A phenylalanine sits beside a tyrosine on a helix of the target, a KTSC domain-containing protein from an unclassified Carnobacterium. The binder, a nanobody, gathers around these two rings. All structures and binding outcomes here are computed, not measured.

Target sequence: MASKINEIKGYFDLDEEQMETLSLVYAHHMDILHNPPEYTMDNITEIKVNSKQNFVSITFTNGKIFHYTADGSWY

Starting nanobody: QVQLVESGGGLVQAGGSLRLSCAASGYTSGILKMGWFRQAPGKEREGVAAMDTKYDFILYADSVKGRFTISRDKGKNTVYLQMDSLKPEDTATYYCAARVRISRSSREIHWGQGTQVTVSS

Structure prediction before any mutation:
């Protein structure tokens, strides 16, 4: 039986640098946006790592995806 | 070595509450994240809730949001899962998990033995 990667597993598998990137850049990003309710932690549905391009992605319930990079940027 | 010991499971009526605890001992300074996973018979293990030891990042599976709360006792390396408004579909073996730094280049996931939660209708 196949199942989707759950966001808890995606978060749990992050290494220290990826966890730092996600946690700090997300906090800064949300602060810049004045904490919009659509992007709260409760709206996260998936967390993934892109090893080739070196970013951590968050997907939200509204379908929006952000990529967070270690230099503190998002896109 | 990290040792994880769960407690707090049991049989409860639908709508009821349970509080699970997971005490970590041994090489606890290497713990990066702790969380709860669950597995019902015939299903894959799924994540329930997780939190890290350094940042304020906390995640819940969609199926438990608003009903379950993960927390930690920062001084004792203990995490808790408060489970409210329990449903029969929450019936599973619940496992505590820790992601642990073993060396500069090596990480492992350590699992507890599991505690049974059974929710009757």
């Amino acid at each position: 039986m196949a199942s989707k990667i759950n966001e808890i597993k995606g978060y749990f598998d992050l290494d220290e640098e990826q966890m730092e990137t996600l946690s700090l850049v997300y906090a800064h990003h949300m602060d810049i946006l004045h904490n919009p309710p659509e992007y709260t932690m409760d709206n996260i549905t998936e967390i993934k790592v892109n090893s080739k391009q070196n970013f951590v992605s968050i997907t939200f319930t509204n379908g929006k995806i952000f990529h967070y990079t270690a230099d503190g940027s998002w896109y | 070595q990290v040792q994880l010991v769960e407690s707090g499971g049991g049989l409860v009526q639908a709508g009821g509450s349970l509080r699970l605890s997971c005490a970590a001992s041994g090489y606890t300074s290497g713990i990066l994240k702790m969380g709860w996973f669950r597995q019902a018979p015939g299903k894959e293990r799924e994540g329930v809730a997780a939190m890290d030891t350094k940042y304020d990042f906390i995640l819940y599976a969609d199926s438990v949001k608003g009903r379950f709360t993960i927390s930690r006792d920062k001084g004792k390396n203990t995490v808790y899962l408060q489970m409210d408004s329990l449903k029969p579909e929450d019936t599973a073996t619940y496992y505590c998990a820790a992601r642990v730094r073993i060396s500069r280049s090596s990480r492992e996931i350590h699992w507890g033995q599991g505690t049974q939660v059974t929710v009757s209708s």

Residues are numbered sequentially along each chain, not by an antibody scheme.

## Trial 1: F57M

How would you characterise the impact of F57M, in CDR2, on the bound state?

Result: Predicted stability is about the same. The binder's F57 lies against target Y11, L22, S23, Y26, M41 and I44. Methionine lets go of Y26 and I44 but reaches M19, and its backbone hydrogen-bonds to Y11, which may compensate.

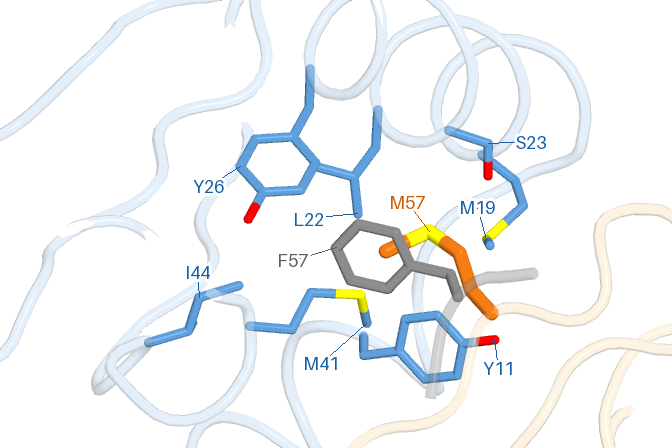
F57M near target Y11, L22 and M41, with the old side chain gray, the new one orange and target residues blue. In every panel, a dashed line is a polar contact in that particular model; the text goes by what most predictions agree on, which may be fewer bonds.

## Trial 2: F57K

Is the F57K variant a gain, a loss or neutral for binding?

Result: Roughly neutral, by prediction. Lysine gives up most of the ring's contacts, resting against target M19 and S23 with a backbone hydrogen bond to Y11. New contacts from binder L59 to target E7 and I8 may offset the loss.

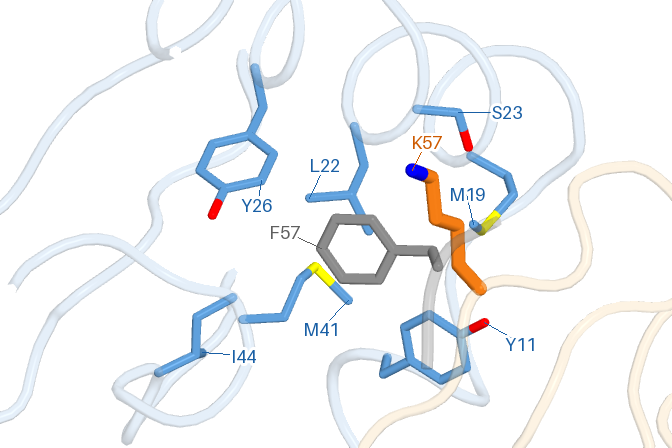
F57K with target Y11, M19 and S23.

## Trial 3: F57Y

Is F57Y a gain-of-affinity mutation?

Result: No, predicted affinity falls. Tyrosine hydrogen-bonds to the backbone of target S23 but loses L22, Y26 and I44. Lysine loses those too, so the contacts alone do not explain the drop.

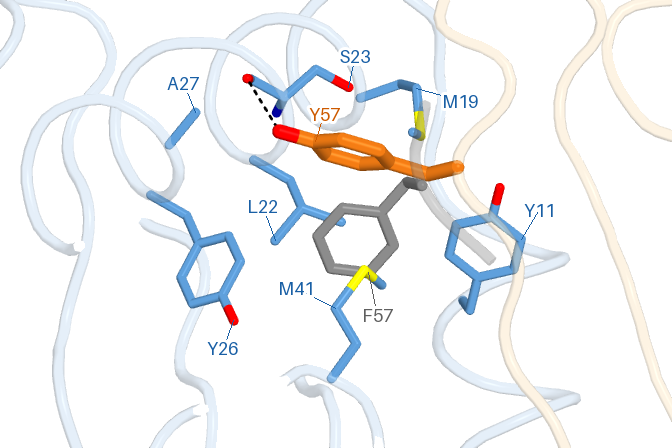
F57Y with target M19, S23 and M41.

## Trial 4: D52E

How does D52E, in CDR2, alter the way the binder recognises the target?

Result: Modelled recognition worsens. Binder D52 hydrogen-bonds to target Y11 through both backbone and side chain. Glutamate keeps the charge but is one carbon longer, which may spoil that geometry, though the variant cannot be placed reliably.

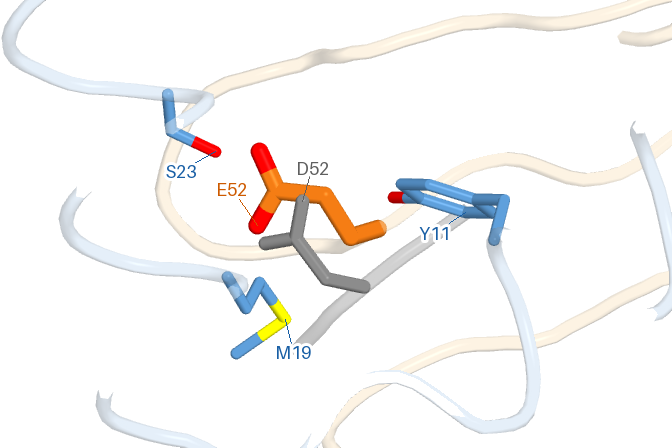
D52E with target Y11, M19 and S23.

## Trial 5: I58V

Weaker or stronger: the binder with I58V, in CDR2?

Result: Neither, in the prediction. Both side chains only graze target M41, so trimming a methyl group probably matters little.

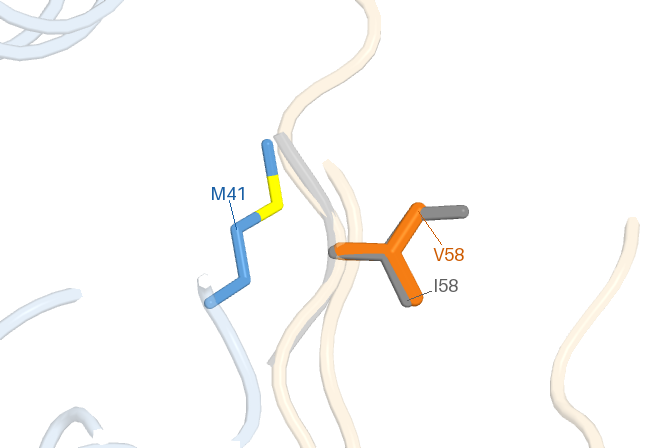
I58V beside target M41.

## Trial 6: R101H

What is R101H, in CDR3, likely to do to binding?

Result: Likely very little. Histidine gives up the arginine's salt bridge to target E16, and binder R107 loses its bridge to E16 too. These charge pairs seem to contribute little, as is common near solvent.

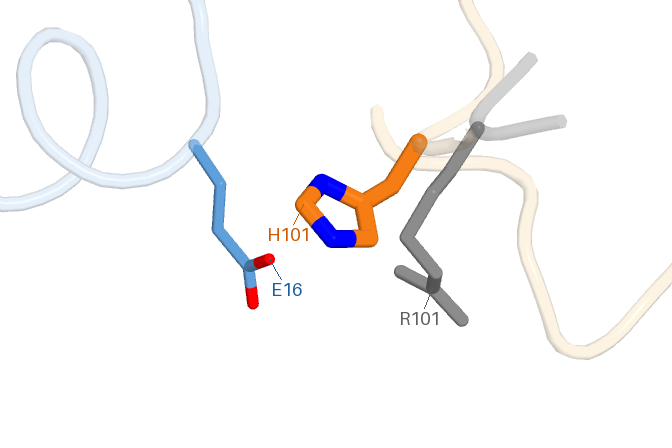
R101H beside target E16.

## Trial 7: F57W

What impact does F57W have on the bound state?

Result: It is predicted to be stabilised. Tryptophan keeps all the phenylalanine's partners, adds target M19 and hydrogen-bonds to S23. Its larger ring probably covers this mostly hydrophobic patch more fully. F57W is carried forward in the best design so far.

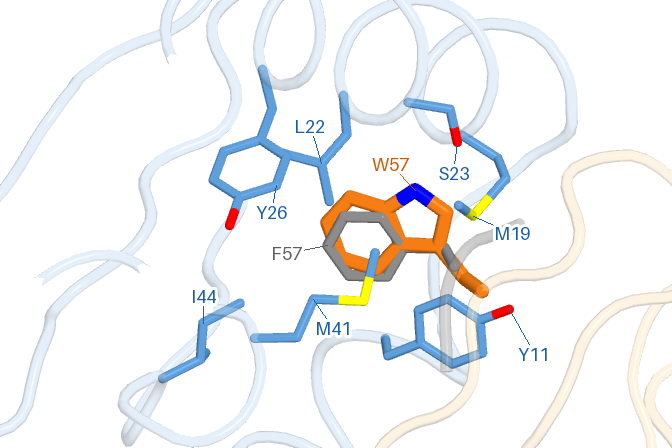
F57W among target Y11, M19, L22, S23, Y26, M41 and I44.

## Trial 8: L59W+I109V

Would you label L59W+I109V, in CDR2 and CDR3, a gain, a loss or neutral?

Result: A large predicted loss. Binder L59 rests on target Y11, and binder I109 on target F12. The variant yields no dependable structure, and either the added bulk at 59 or the shorter side chain at 109 could be responsible.

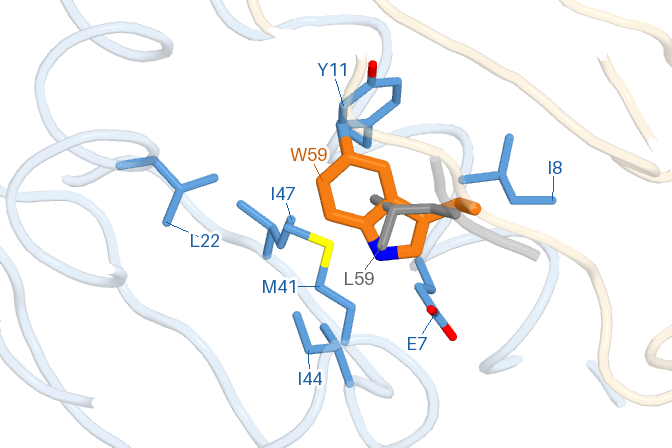
L59W, one of the paired mutations, with target Y11, M41 and I44.

## Trial 9: L59R

Does L59R raise affinity?

Result: No, computed affinity is about unchanged. Arginine keeps leucine's contact with target Y11, forms a salt bridge with E7 and hydrogen-bonds to the backbones of M41 and I44. Framework contacts with target K4 and D42 are lost, perhaps cancelling the benefit.

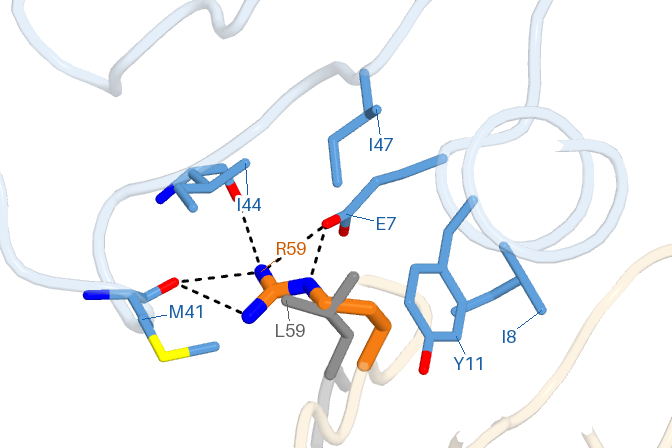
L59R with target E7, Y11, M41 and I44.

## Trial 10: G35A+R107D

How does G35A+R107D, in CDR1 and CDR3, change recognition of the target?

Result: Predicted recognition improves. Glycine hardly reaches target F12, whereas alanine's methyl group presses against the ring. Aspartate at 107 abandons the salt bridge to target E16 and only skims L14, D15 and E16. Closer packing is a plausible cause, but neither mutation is tested alone. Both join F57W in the best design so far.

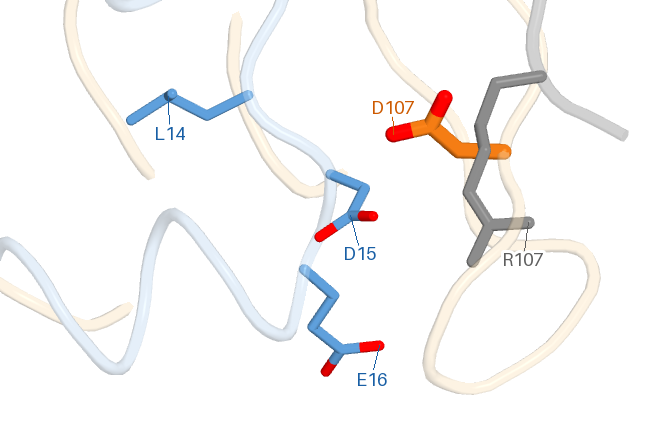
R107D, one of the paired mutations, with target L14, D15 and E16.

## Trial 11: R99N

Is the binder weaker or stronger with R99N, in CDR3?

Result: Stronger, as modelled. Asparagine loses the salt bridge to target D13, keeps the packing and backbone hydrogen bond with F12, and adds a bond to the L14 backbone. Binder R104 also gains backbone-to-backbone bonds with target E16 and E17, although binder W57 loses its bond to S23. The shorter side chain may let CDR3 settle closer. R99N is carried forward.

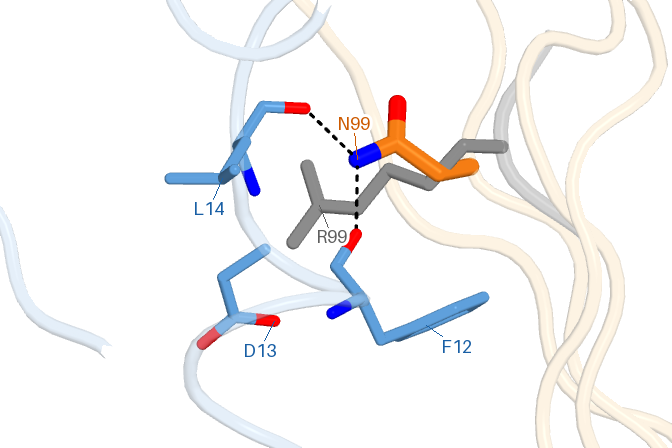
R99N with target F12, D13 and L14.

## Trial 12: L59M

What effect on binding would you expect from L59M?

Result: It likely diminishes binding. Methionine reaches beyond target Y11 to E7, I44 and I47, so the contacts do not account for the decline. Touching more residues need not mean fitting better.

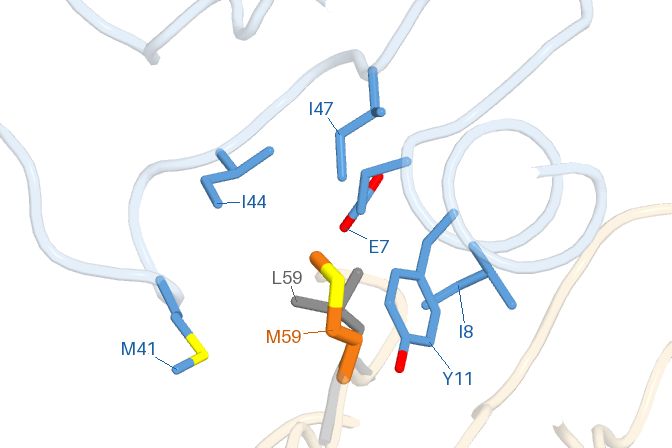
L59M with target E7, Y11, I44 and I47.

## Trial 13: L59V

How would you describe the bound state with L59V?

Result: Strongly destabilised, by prediction. Valine keeps target Y11 and adds E7 and I8, with no lost contact to explain the fall. Branching next to the backbone may fit poorly here.

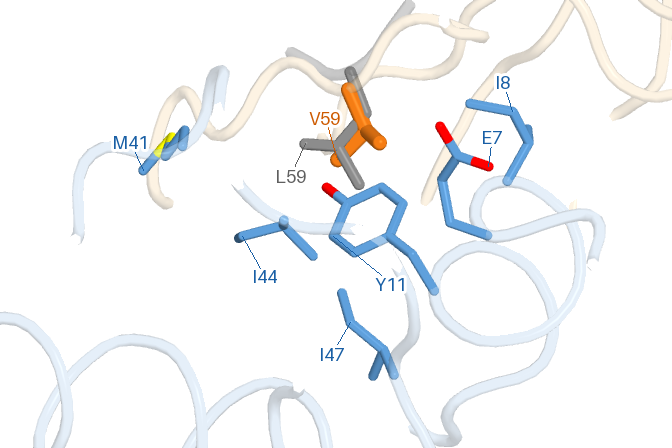
L59V with target E7, I8 and Y11.

## Trial 14: S105Y

Gain, loss or neutral: S105Y, in CDR3?

Result: A large computed loss. Serine just brushes target D15 and E17, while tyrosine lies against E17. A bulky ring at this acidic edge might disturb the loop beside binder R104, but the contacts do not show that.

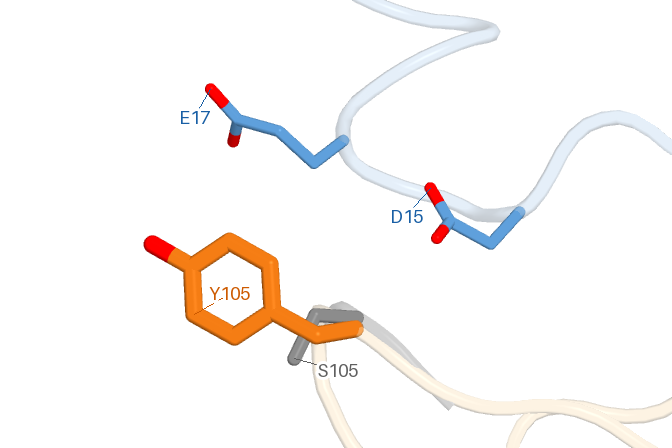
S105Y with target D15 and E17.

## Trial 15: L59Y

Does L59Y bring a gain in affinity?

Result: No, predicted affinity drops sharply. Leucine rests on target Y11, but the tyrosine variant has no trustworthy placement. Together with the pair containing L59W, this suggests that rigid rings fit here less readily than flexible chains.

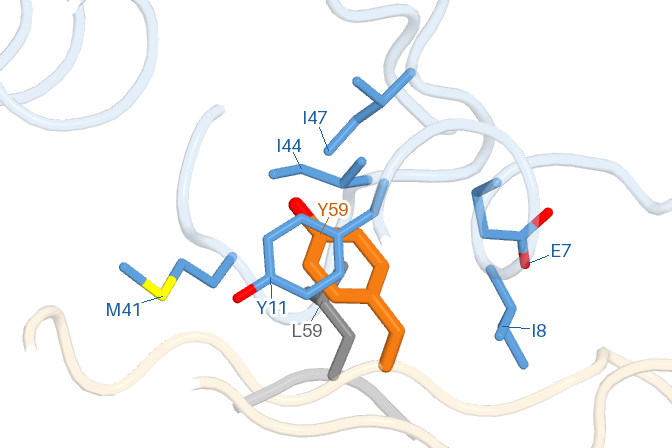
L59Y with target Y11, M41 and I44.

## Trial 16: K33H+Y55F

What does K33H+Y55F, in CDR1 and CDR2, do to recognition?

Result: Modelled recognition becomes far worse. Binder K33 runs along target Y11, F12 and M19 and hydrogen-bonds to the L14 backbone, while binder Y55 covers target M19, E20, S23 and L24. Histidine lacks lysine's reach, and phenylalanine lacks tyrosine's hydroxyl. The variant's structure is uncertain, and neither mutation can be singled out.

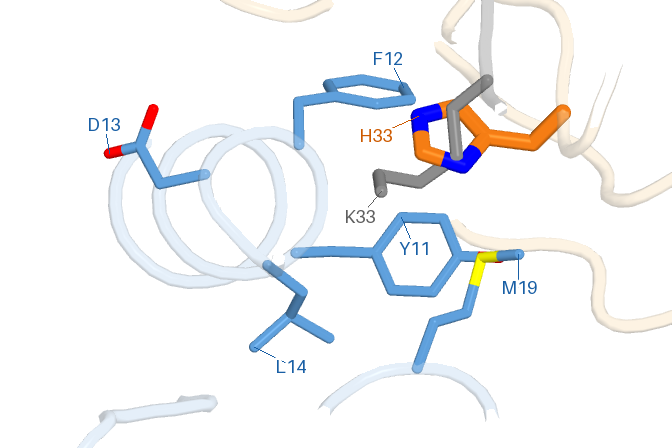
K33H, one of the paired mutations, with target Y11, F12, L14 and M19.

## What the target wants

The best design overall carries G35A+F57W+R99N+R107D. It is predicted to bind far better than the start, with a confidently modelled interface.

Final sequence: QVQLVESGGGLVQAGGSLRLSCAASGYTSGILKMAWFRQAPGKEREGVAAMDTKYDWILYADSVKGRFTISRDKGKNTVYLQMDSLKPEDTATYYCAANVRISRSSDEIHWGQGTQVTVSS

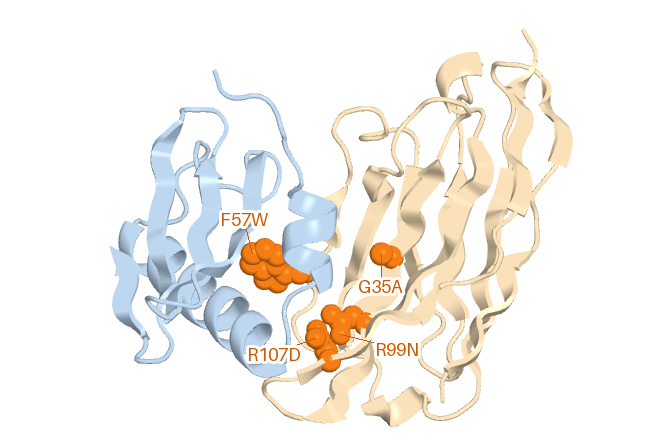
The final complex, with the target pale blue, the binder pale orange and the mutated side chains as orange spheres.

The predictions favor enclosing the target's two rings. Around F12, the binder offers nonpolar surface from A35, F37, A97, I109 and the stem of K33. At Y11, it supplies hydrogen bonds from the short D52 and packing from L59. Tryptophan is the preferred residue at binder position 57, spanning the patch from Y11 to Y26 and I44, with binder Y55 alongside.

Along the target's F12 to E17 stretch, the predictions favor hydrogen bonds to the backbone, as binder K33, N99 and R104 provide. Individual salt bridges to D13 and E16 appear dispensable.

They argue against glutamate at binder position 52, tyrosine at 57 or 105, and the pairs K33H+Y55F and L59W+I109V. At 59, they favor keeping leucine: arginine is tolerated, but methionine, valine and tyrosine are best avoided.